# Mutations in a minibinder against Gp66

A leucine on a helix of the target, Gp66, sat among side chains from two helices of a 90-residue minibinder. Around it, the site offered further nonpolar surface, scattered charges and a strand rich in aromatic residues.

Target sequence: MDFIFDSTRQALHVSFLILASEPRAKNVLRAALIRAMELEPELSEDQRKWLGQLTGSAAESTVNFSGLDMAEVRAQCAAVVSAVRTKLMDVERWAVIARFGQMGDTRDADGVKRYYFLAERAEAIQSLSRWLEPSLPGISILALDCLLARLYANHARATISFRDLERSFGASHMMYKRAYQKIEQRMREVEALAINRLTLYFEETGVITRTVECA

Starting binder: MRKEIREYIVQLVRAFESFDSESALQLLVRRFNEYIDSLDENELDIAAEILSEYPEKKASFFEFILKFGPDAGERARELFSSLAERLKKE

Folding the sequences together gives this model.
């Protein structure tokens, strides 16, 4: 199977997104990925760059589907996700699934889309809450779930305020703000460890191109 | 025991009255279902009594439970069926 991806982050983002999509329509799948990212109310810098790569508007790199049928693309994506589930430490796996996993949607009575974490992603997020709880005394598991939902949900800016947490769970909104900053930093560290571990595996198995200067 | 159960439920009710984030409320529903499934029969009766103090005609608390109900345990589903019947009689 040929190399498809330029980087570990690209491999993760594309693979989780493709496996959440219907399997039959090659051009429709690419369009669905673009449309899904365009419908997000705010994209992270990484997501914006990946969208540019998928549309061909980014100058630096693109996902190469040339020469592969959809079954081969989906098989490569399945191998990427399988590595996440089998090659990482527990917390590393939860962090990757929480960051790169997908959302489902439903429509309310007014036809407005509402978004929710798919089951595996919700489980990963709540496992991270349990993992963080001992290091954040005074913050309930319920408040931790909300802080992680704020961190990982990428629709609508900050729909949960720290003052909302104060009203619902007690304690100072400033305590939640400081905890959130600590959580952000901790999750960046865990994600970096996970990305480094997956990169070694993906280079070894040919999922991404090997670089001599990769640190 | 009754105080601890009330404190847990009050937090959830307040969140459901004020939060706009459906993804956050989804996670809270998953925690609530775990909590209800962990209660013995006496604790469950106390939880039902406390929840009946917070009827919410406009709140989607019951609707969020139903939306994620396939993931709810049998005891949680029984609790919500009982509460729905009480609210109709009121």

All structures and binding outcomes here were computed, and none was checked by experiment. Each trial introduced binder mutations into the parent sequence, meaning the best design up to that point.

## Trial 1: S21W, Q26Y and R31Y

Binder S21 lay against target I160, and Q26 against target Y116 and F117, hydrogen bonding to the latter's backbone. Binder R31 formed a salt bridge with target D145, bonded to the Q126 backbone and touched I141 and L142.

The variant scored far below the parent sequence. It could not be placed reliably on the target, so its contacts were unknown. Losing the arginine's polar interactions was a plausible cause, though the mutations were not tested separately.

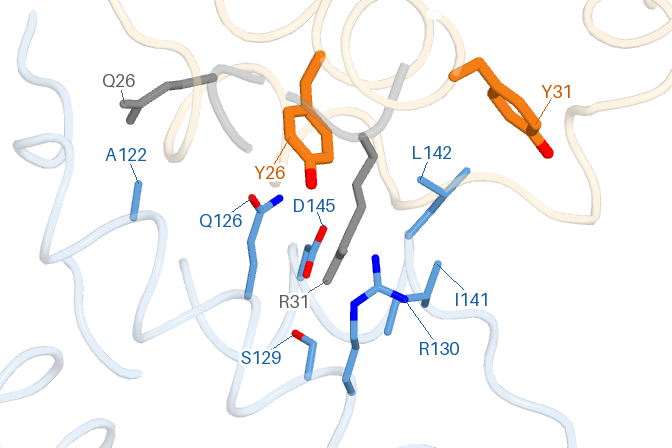
R31Y and Q26Y, overlaid on the parent's pose near target Q126, L142 and D145, with old side chains gray, new ones orange and target residues blue. The close-ups each come from a single predicted structure, whose polar contacts are dashed; the description keeps to bonds found in a majority of the models.

## Trial 2: K67E

K67, on the binder's fourth helix, only grazed target T106. Reversing its charge left predicted binding about the same, and the mutation was not kept. The glutamate formed a salt bridge with target R114 but also approached the negative D108, so attraction and repulsion may have cancelled.

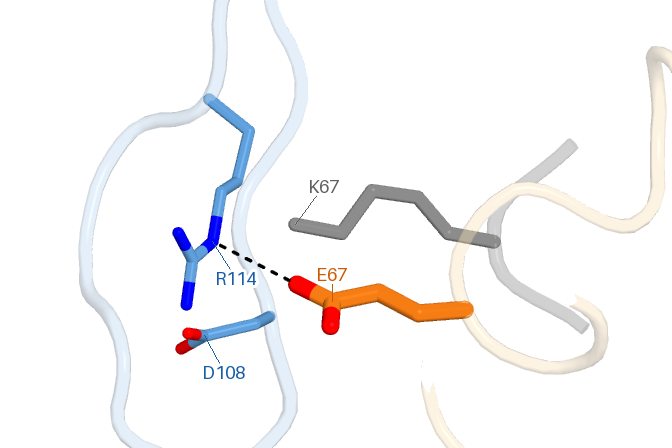
K67E beside target D108 and R114, with the old binder overlaid on the new pose.

## Trial 3: A15H, A24W and R30N

Binder A15 brushed target S168 and F169, while A24 rested on target I160. Binder R30 lay along target A122 and hydrogen bonded to Q126.

Predicted binding was much weaker. The histidine reached target C146 and F169, the tryptophan stayed on I160, and the asparagine kept the bond to Q126. However, binder Q26 lost its hold on target F117, suggesting that added bulk had shifted the second helix.

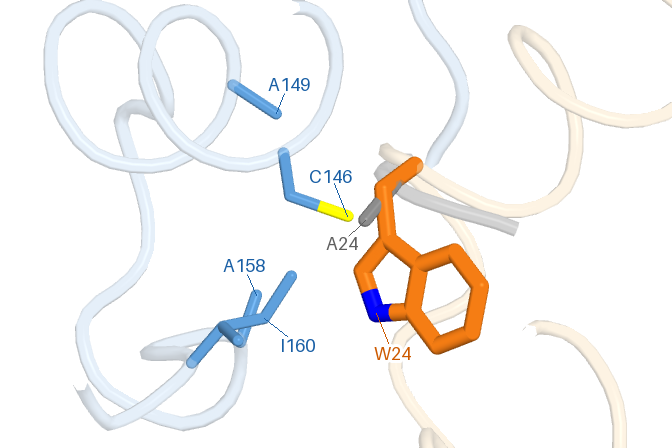
A24W with target C146, A149, A158 and I160.

## Trial 4: L12I

L12, on the binder's first helix, rested against target L142. The isoleucine variant scored about level with the parent sequence and was not adopted. Its branched side chain only skimmed the target leucine, so a snug fit there seemed dispensable.

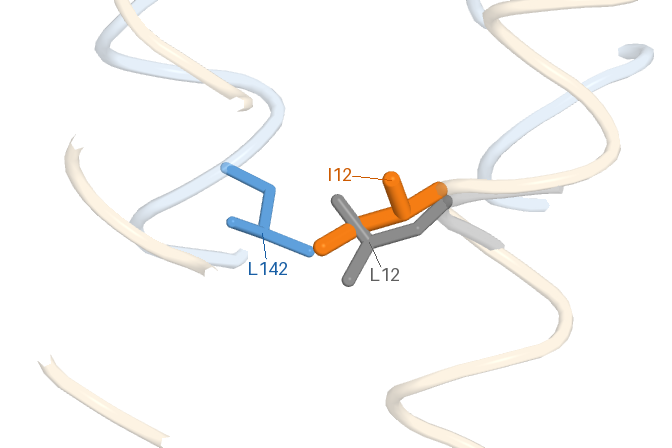
L12I next to target L142.

## Trial 5: D37N

D37, on the binder's second helix, had no lasting contact with the target. Removing its charge was computed to be roughly neutral, and the parent sequence stayed. The asparagine made no steady contact either, which probably explained the indifference.

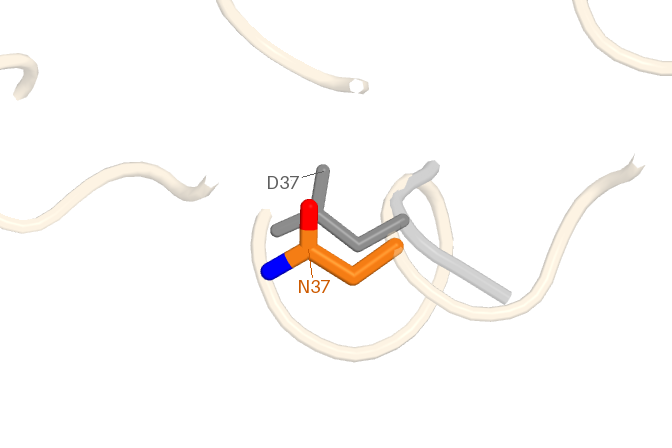
D37N, with no target residue near enough to show.

## Trial 6: L12Q, F19M and L28H

Binder L12 and L28 both touched target L142, with L28 also meeting target C146. F19, in the loop between the binder's first two helices, spread over target C146, I160, D164, S168 and F169.

Together the mutations were predicted to weaken binding greatly. The methionine retained only target C146, the histidine retained only L142, and the glutamine hardly reached L142. Polar groups probably suited this greasy patch poorly, although the loop change may also have contributed.

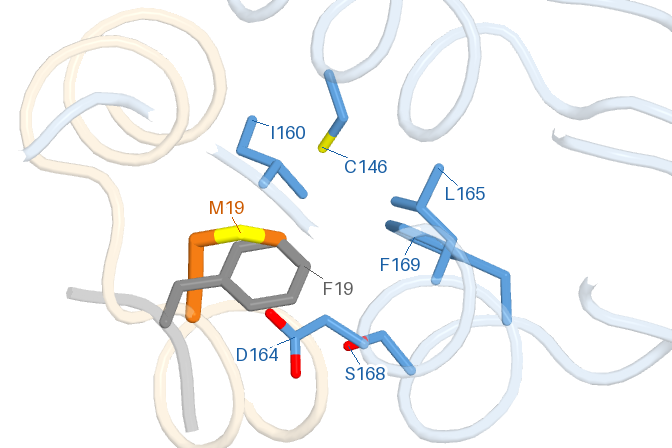
F19M with target C146, I160, S168 and F169.

## Trial 7: L12I, S18N and E22M

Binder L12 contacted target L142, and S18 was just within reach of target S168. E22, at the start of the binder's second helix, leaned on target R114.

This variant scored above the parent sequence and replaced it. The isoleucine stayed on target L142, the asparagine hydrogen bonded to S168, and the methionine lay across T106, R114, Y115 and Y116. Binder D20 gained a salt bridge and a backbone hydrogen bond with target R114, and binder S23 bonded backbone to backbone with target Y115. Closer engagement of the strand was a likely benefit. Since L12I alone had been neutral, the gain probably involved one or both of the other mutations.

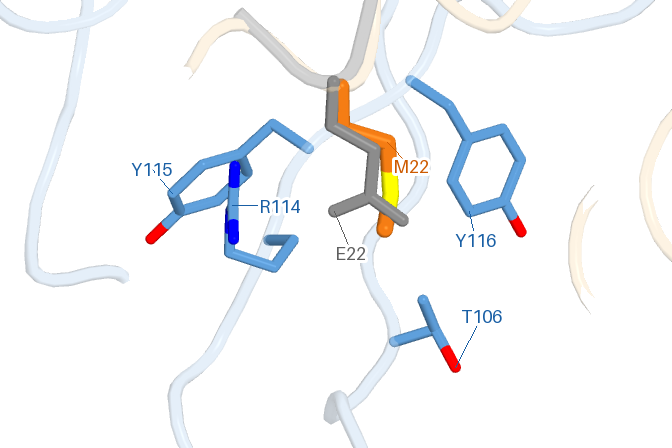
E22M with target T106, R114, Y115 and Y116.

## Trial 8: Q11L, F19D and L28M

Binder Q11 and L28 each touched target L142 and F169, while binder F19 covered the neighboring target patch around C146, I160 and L165.

The combination was computed to be highly unfavorable. The aspartate left that patch for a salt bridge with target R114, and both other new side chains kept F169 but lost L142. Binder I12 also came away from target L142. The cost of burying a charge may have pushed the binder into a different pose.

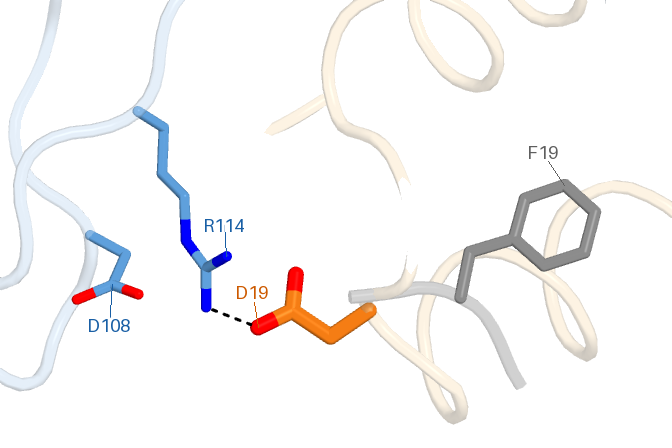
F19D near target D108 and R114, with the old binder overlaid on the new pose.

## Trial 9: S23A, Q26V and S60E

Binder S23 touched target F117 and shared a backbone hydrogen bond with Y115. Binder Q26 contacted target Y116 and F117, bonding to the F117 backbone. S60, on the binder's fourth helix, had no steady partner.

Predicted binding was stronger, and all three mutations were carried forward. The alanine preserved the serine's contacts, the valine kept only target Y116, and the glutamate stayed clear of the target. Binder N18 lost its bond to target S168. These contacts did not explain the gain, though alanine's preference for helices might have helped.

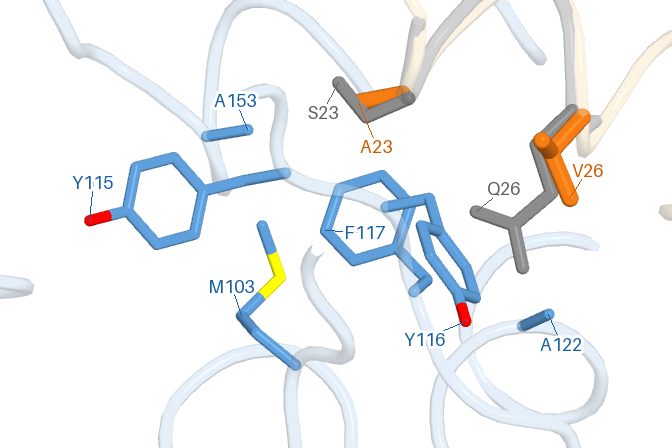
S23A and Q26V with target Y115, Y116 and F117.

## Trial 10: Y8L, R30A and R31F

Binder Y8 lay on target L142. Binder R30 and R31 both hydrogen bonded to target Q126, and formed salt bridges with target E123 and D145, respectively.

The variant scored far below the parent sequence, and no dependable bound arrangement emerged. Neither alanine nor phenylalanine could supply an arginine's charge or side-chain hydrogen bonds, a likely cost that could not be separated from that of Y8L.

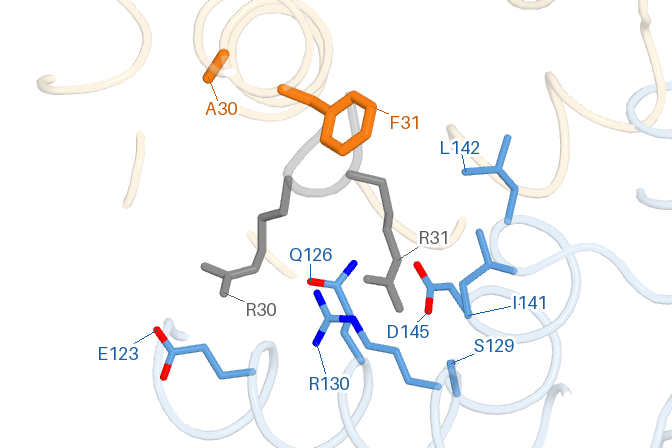
R31F and R30A, overlaid on the parent's pose near target E123, Q126 and D145.

## Trial 11: I12L, F19W and L27F

Binder I12 met target L142, and F19 covered the target patch around C146 and F169. Binder L27 nestled among target F117, A122, Q126, D145 and A149, with its backbone hydrogen bonded to Q126.

These mutations were predicted to weaken binding. The tryptophan added a hydrogen bond to target S168, and the phenylalanine reached I125 but lost the backbone bond. Binder residues 8, 11, 12 and 14 all loosened or lost contacts, suggesting that the larger rings displaced the first helix.

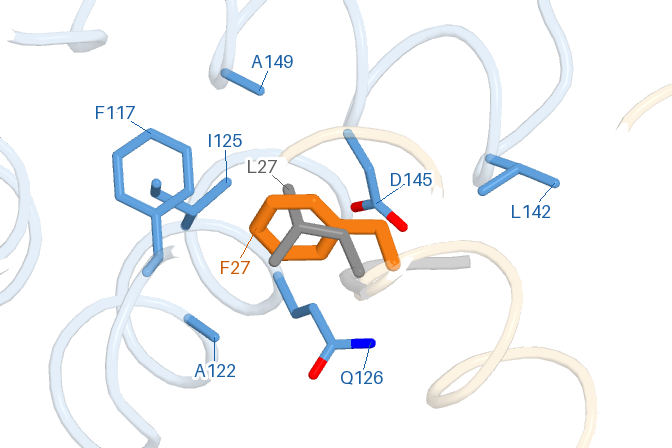
L27F among target F117, A122, I125, Q126 and D145.

## Trial 12: R14K, L27V and R31K

Binder R14 touched target S168, and L27 occupied the pocket beside target F117. Binder R31 linked target D145 to the Q126 backbone.

Though chemically conservative, the set was computed to be unfavorable. Binder K14 kept its contact, but V27 no longer reached target A122 or A149. Binder K31 retained the salt bridge while losing target Q126 and I141, and binder A23 and R30 lost hydrogen bonds. An underfilled pocket and lysine's more limited hydrogen bonding were both plausible causes.

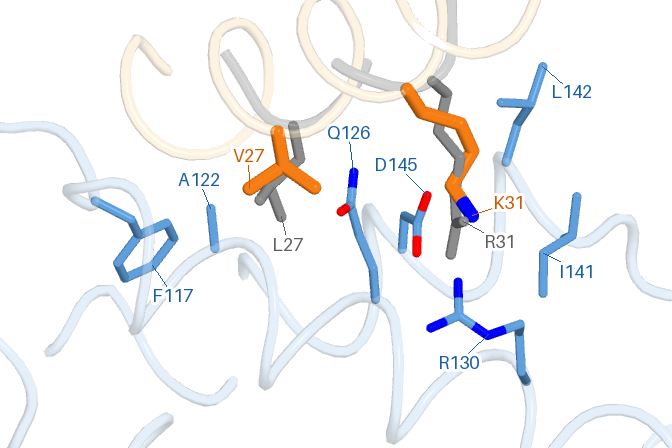
L27V and R31K with target F117, A122, Q126 and D145.

## Trial 13: A23M, L27I and R30Q

Binder A23 paired with the target Y115 backbone, and L27 sat in its pocket. Binder R30 engaged target A122, E123 and Q126.

Predicted binding was weaker. The methionine reached target M103, A153 and A158 but gave up the backbone bond. The isoleucine kept the leucine's contacts and added target I125, while the glutamine made only glancing contact. The extra nonpolar contact apparently did not repay the lost polar interactions.

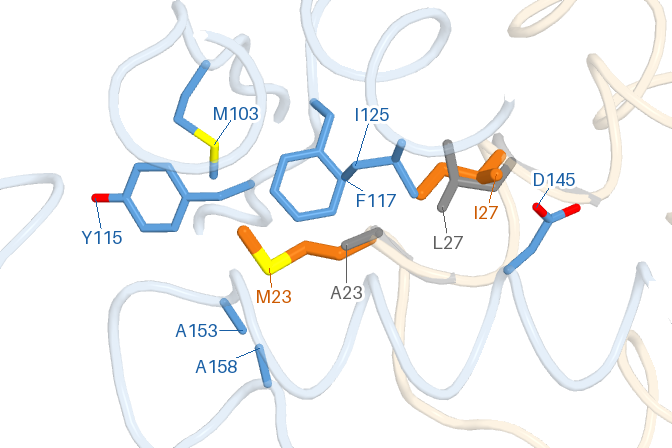
L27I and A23M with target M103, Y115, F117 and I125.

## Trial 14: Y8H, D20M and R31A

Binder Y8 touched target L142, D20 paired with target R114, and R31 held target Q126 and D145.

The design scored far below the parent sequence. Its position on the target was uncertain, as with the earlier variants lacking a positive charge at binder position 31. That pattern pointed to the arginine, although the aspartate's salt bridge was also removed here.

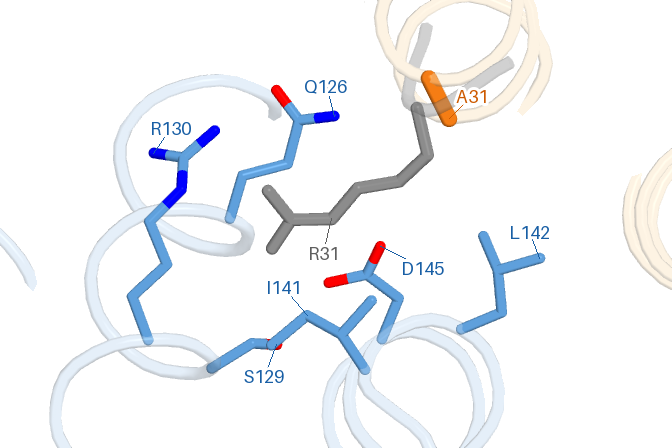
R31A, overlaid on the parent's pose near target Q126, I141, L142 and D145.

## Trial 15: M22Y, L27F and F68Y

Binder M22 lay across target T106, R114 and Y116, and L27 sat beside target F117. F68, on the binder's fourth helix, also touched target Y116.

The mutations were predicted to weaken binding sharply. Binder Y22 lost target Y116, Y68 hydrogen bonded to target T106, and F27 again lacked the backbone bond to target Q126. Binder Q11 and R14 lost contacts as in trial 11, hinting that phenylalanine at position 27 disturbed the fit.

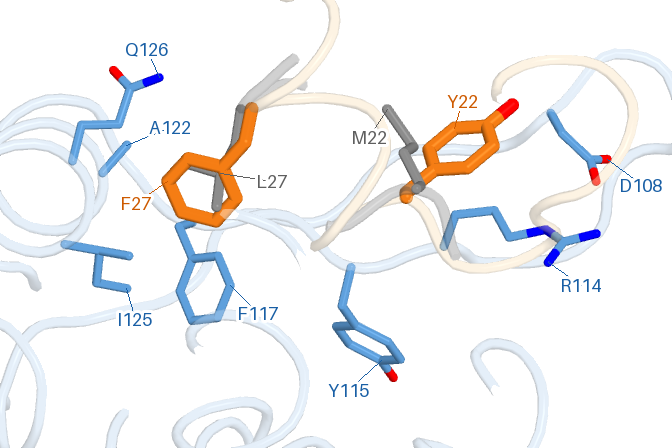
L27F and M22Y with target R114, Y115, F117 and Q126.

## Trial 16: F19I

In the binder's loop, F19 rested on target C146, D164, L165, S168 and F169. Isoleucine there was predicted to strengthen binding and entered the parent sequence.

It touched the same patch only lightly, while target F169 gained contact with binder A15 and lost it with binder L28. The gain belonged to this mutation alone, but the contacts did not clearly explain it. A smaller, still nonpolar side chain may have let the helices settle more comfortably.

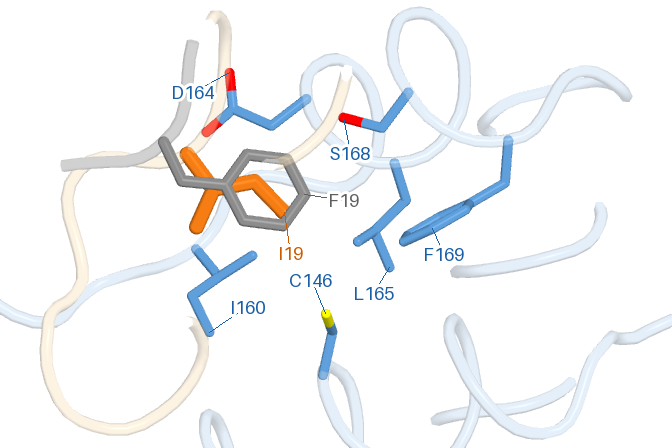
F19I with target C146, I160, D164, L165, S168 and F169.

## Trial 17: A15L, D20N and A24V

Binder A15 and A24 sat against target F169 and C146, respectively, and binder D20 formed a salt bridge with target R114.

Predicted binding was far weaker. The leucine extended to target L142 and S168, the valine stayed on C146, and the asparagine scarcely met R114. Binder Y8, S21 and M22 each lost a contact. Crowding at the former alanines, the missing charge, or both could have been responsible.

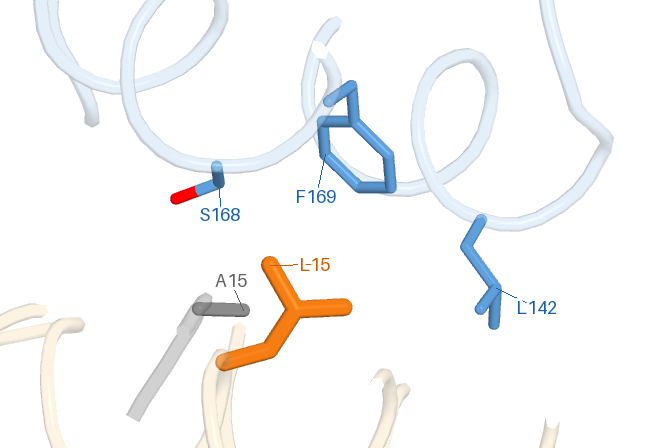
A15L with target L142, S168 and F169.

## The final design

The best design came from trial 16 and carried L12I, S18N, F19I, E22M, S23A, Q26V and S60E. It scored far above the starting binder, and its interface was predicted with confidence.

Final binder: MRKEIREYIVQIVRAFENIDSMAALVLLVRRFNEYIDSLDENELDIAAEILSEYPEKKAEFFEFILKFGPDAGERARELFSSLAERLKKE

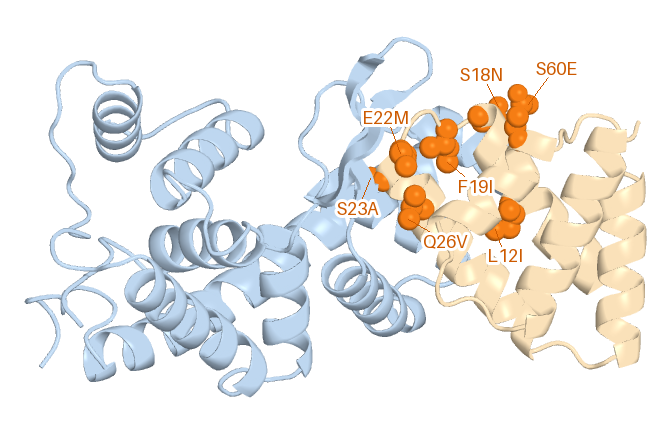
The final complex, with the target pale blue, the binder pale orange and side chains that differ from the start as orange spheres.

## What Gp66 wanted from a binder

The predictions favored an interface carried by the binder's second helix. Arginine at 31 joined target D145 and Q126, arginine at 30 also bonded to Q126, leucine at 27 fitted beside target F117, and leucine at 28 covered target L142 and C146. Binder Y8, Q11 and I12 enclosed that target leucine from the first helix.

Along the target strand, the favored binder had aspartate at 20 for target R114, methionine at 22, a small residue at 23 that preserved the backbone bond to target Y115, and valine at 26 against target Y116. At binder position 19, isoleucine was preferred to phenylalanine. This was the only gain traced to a single mutation, so the other preferences were less certain.

The predictions disfavored combinations that replaced binder R31 or L27, enlarged the alanines at 15, 23 or 24, removed the charge at 20 or 30, or put polar groups at 12, 19 or 28, facing the target's nonpolar patch.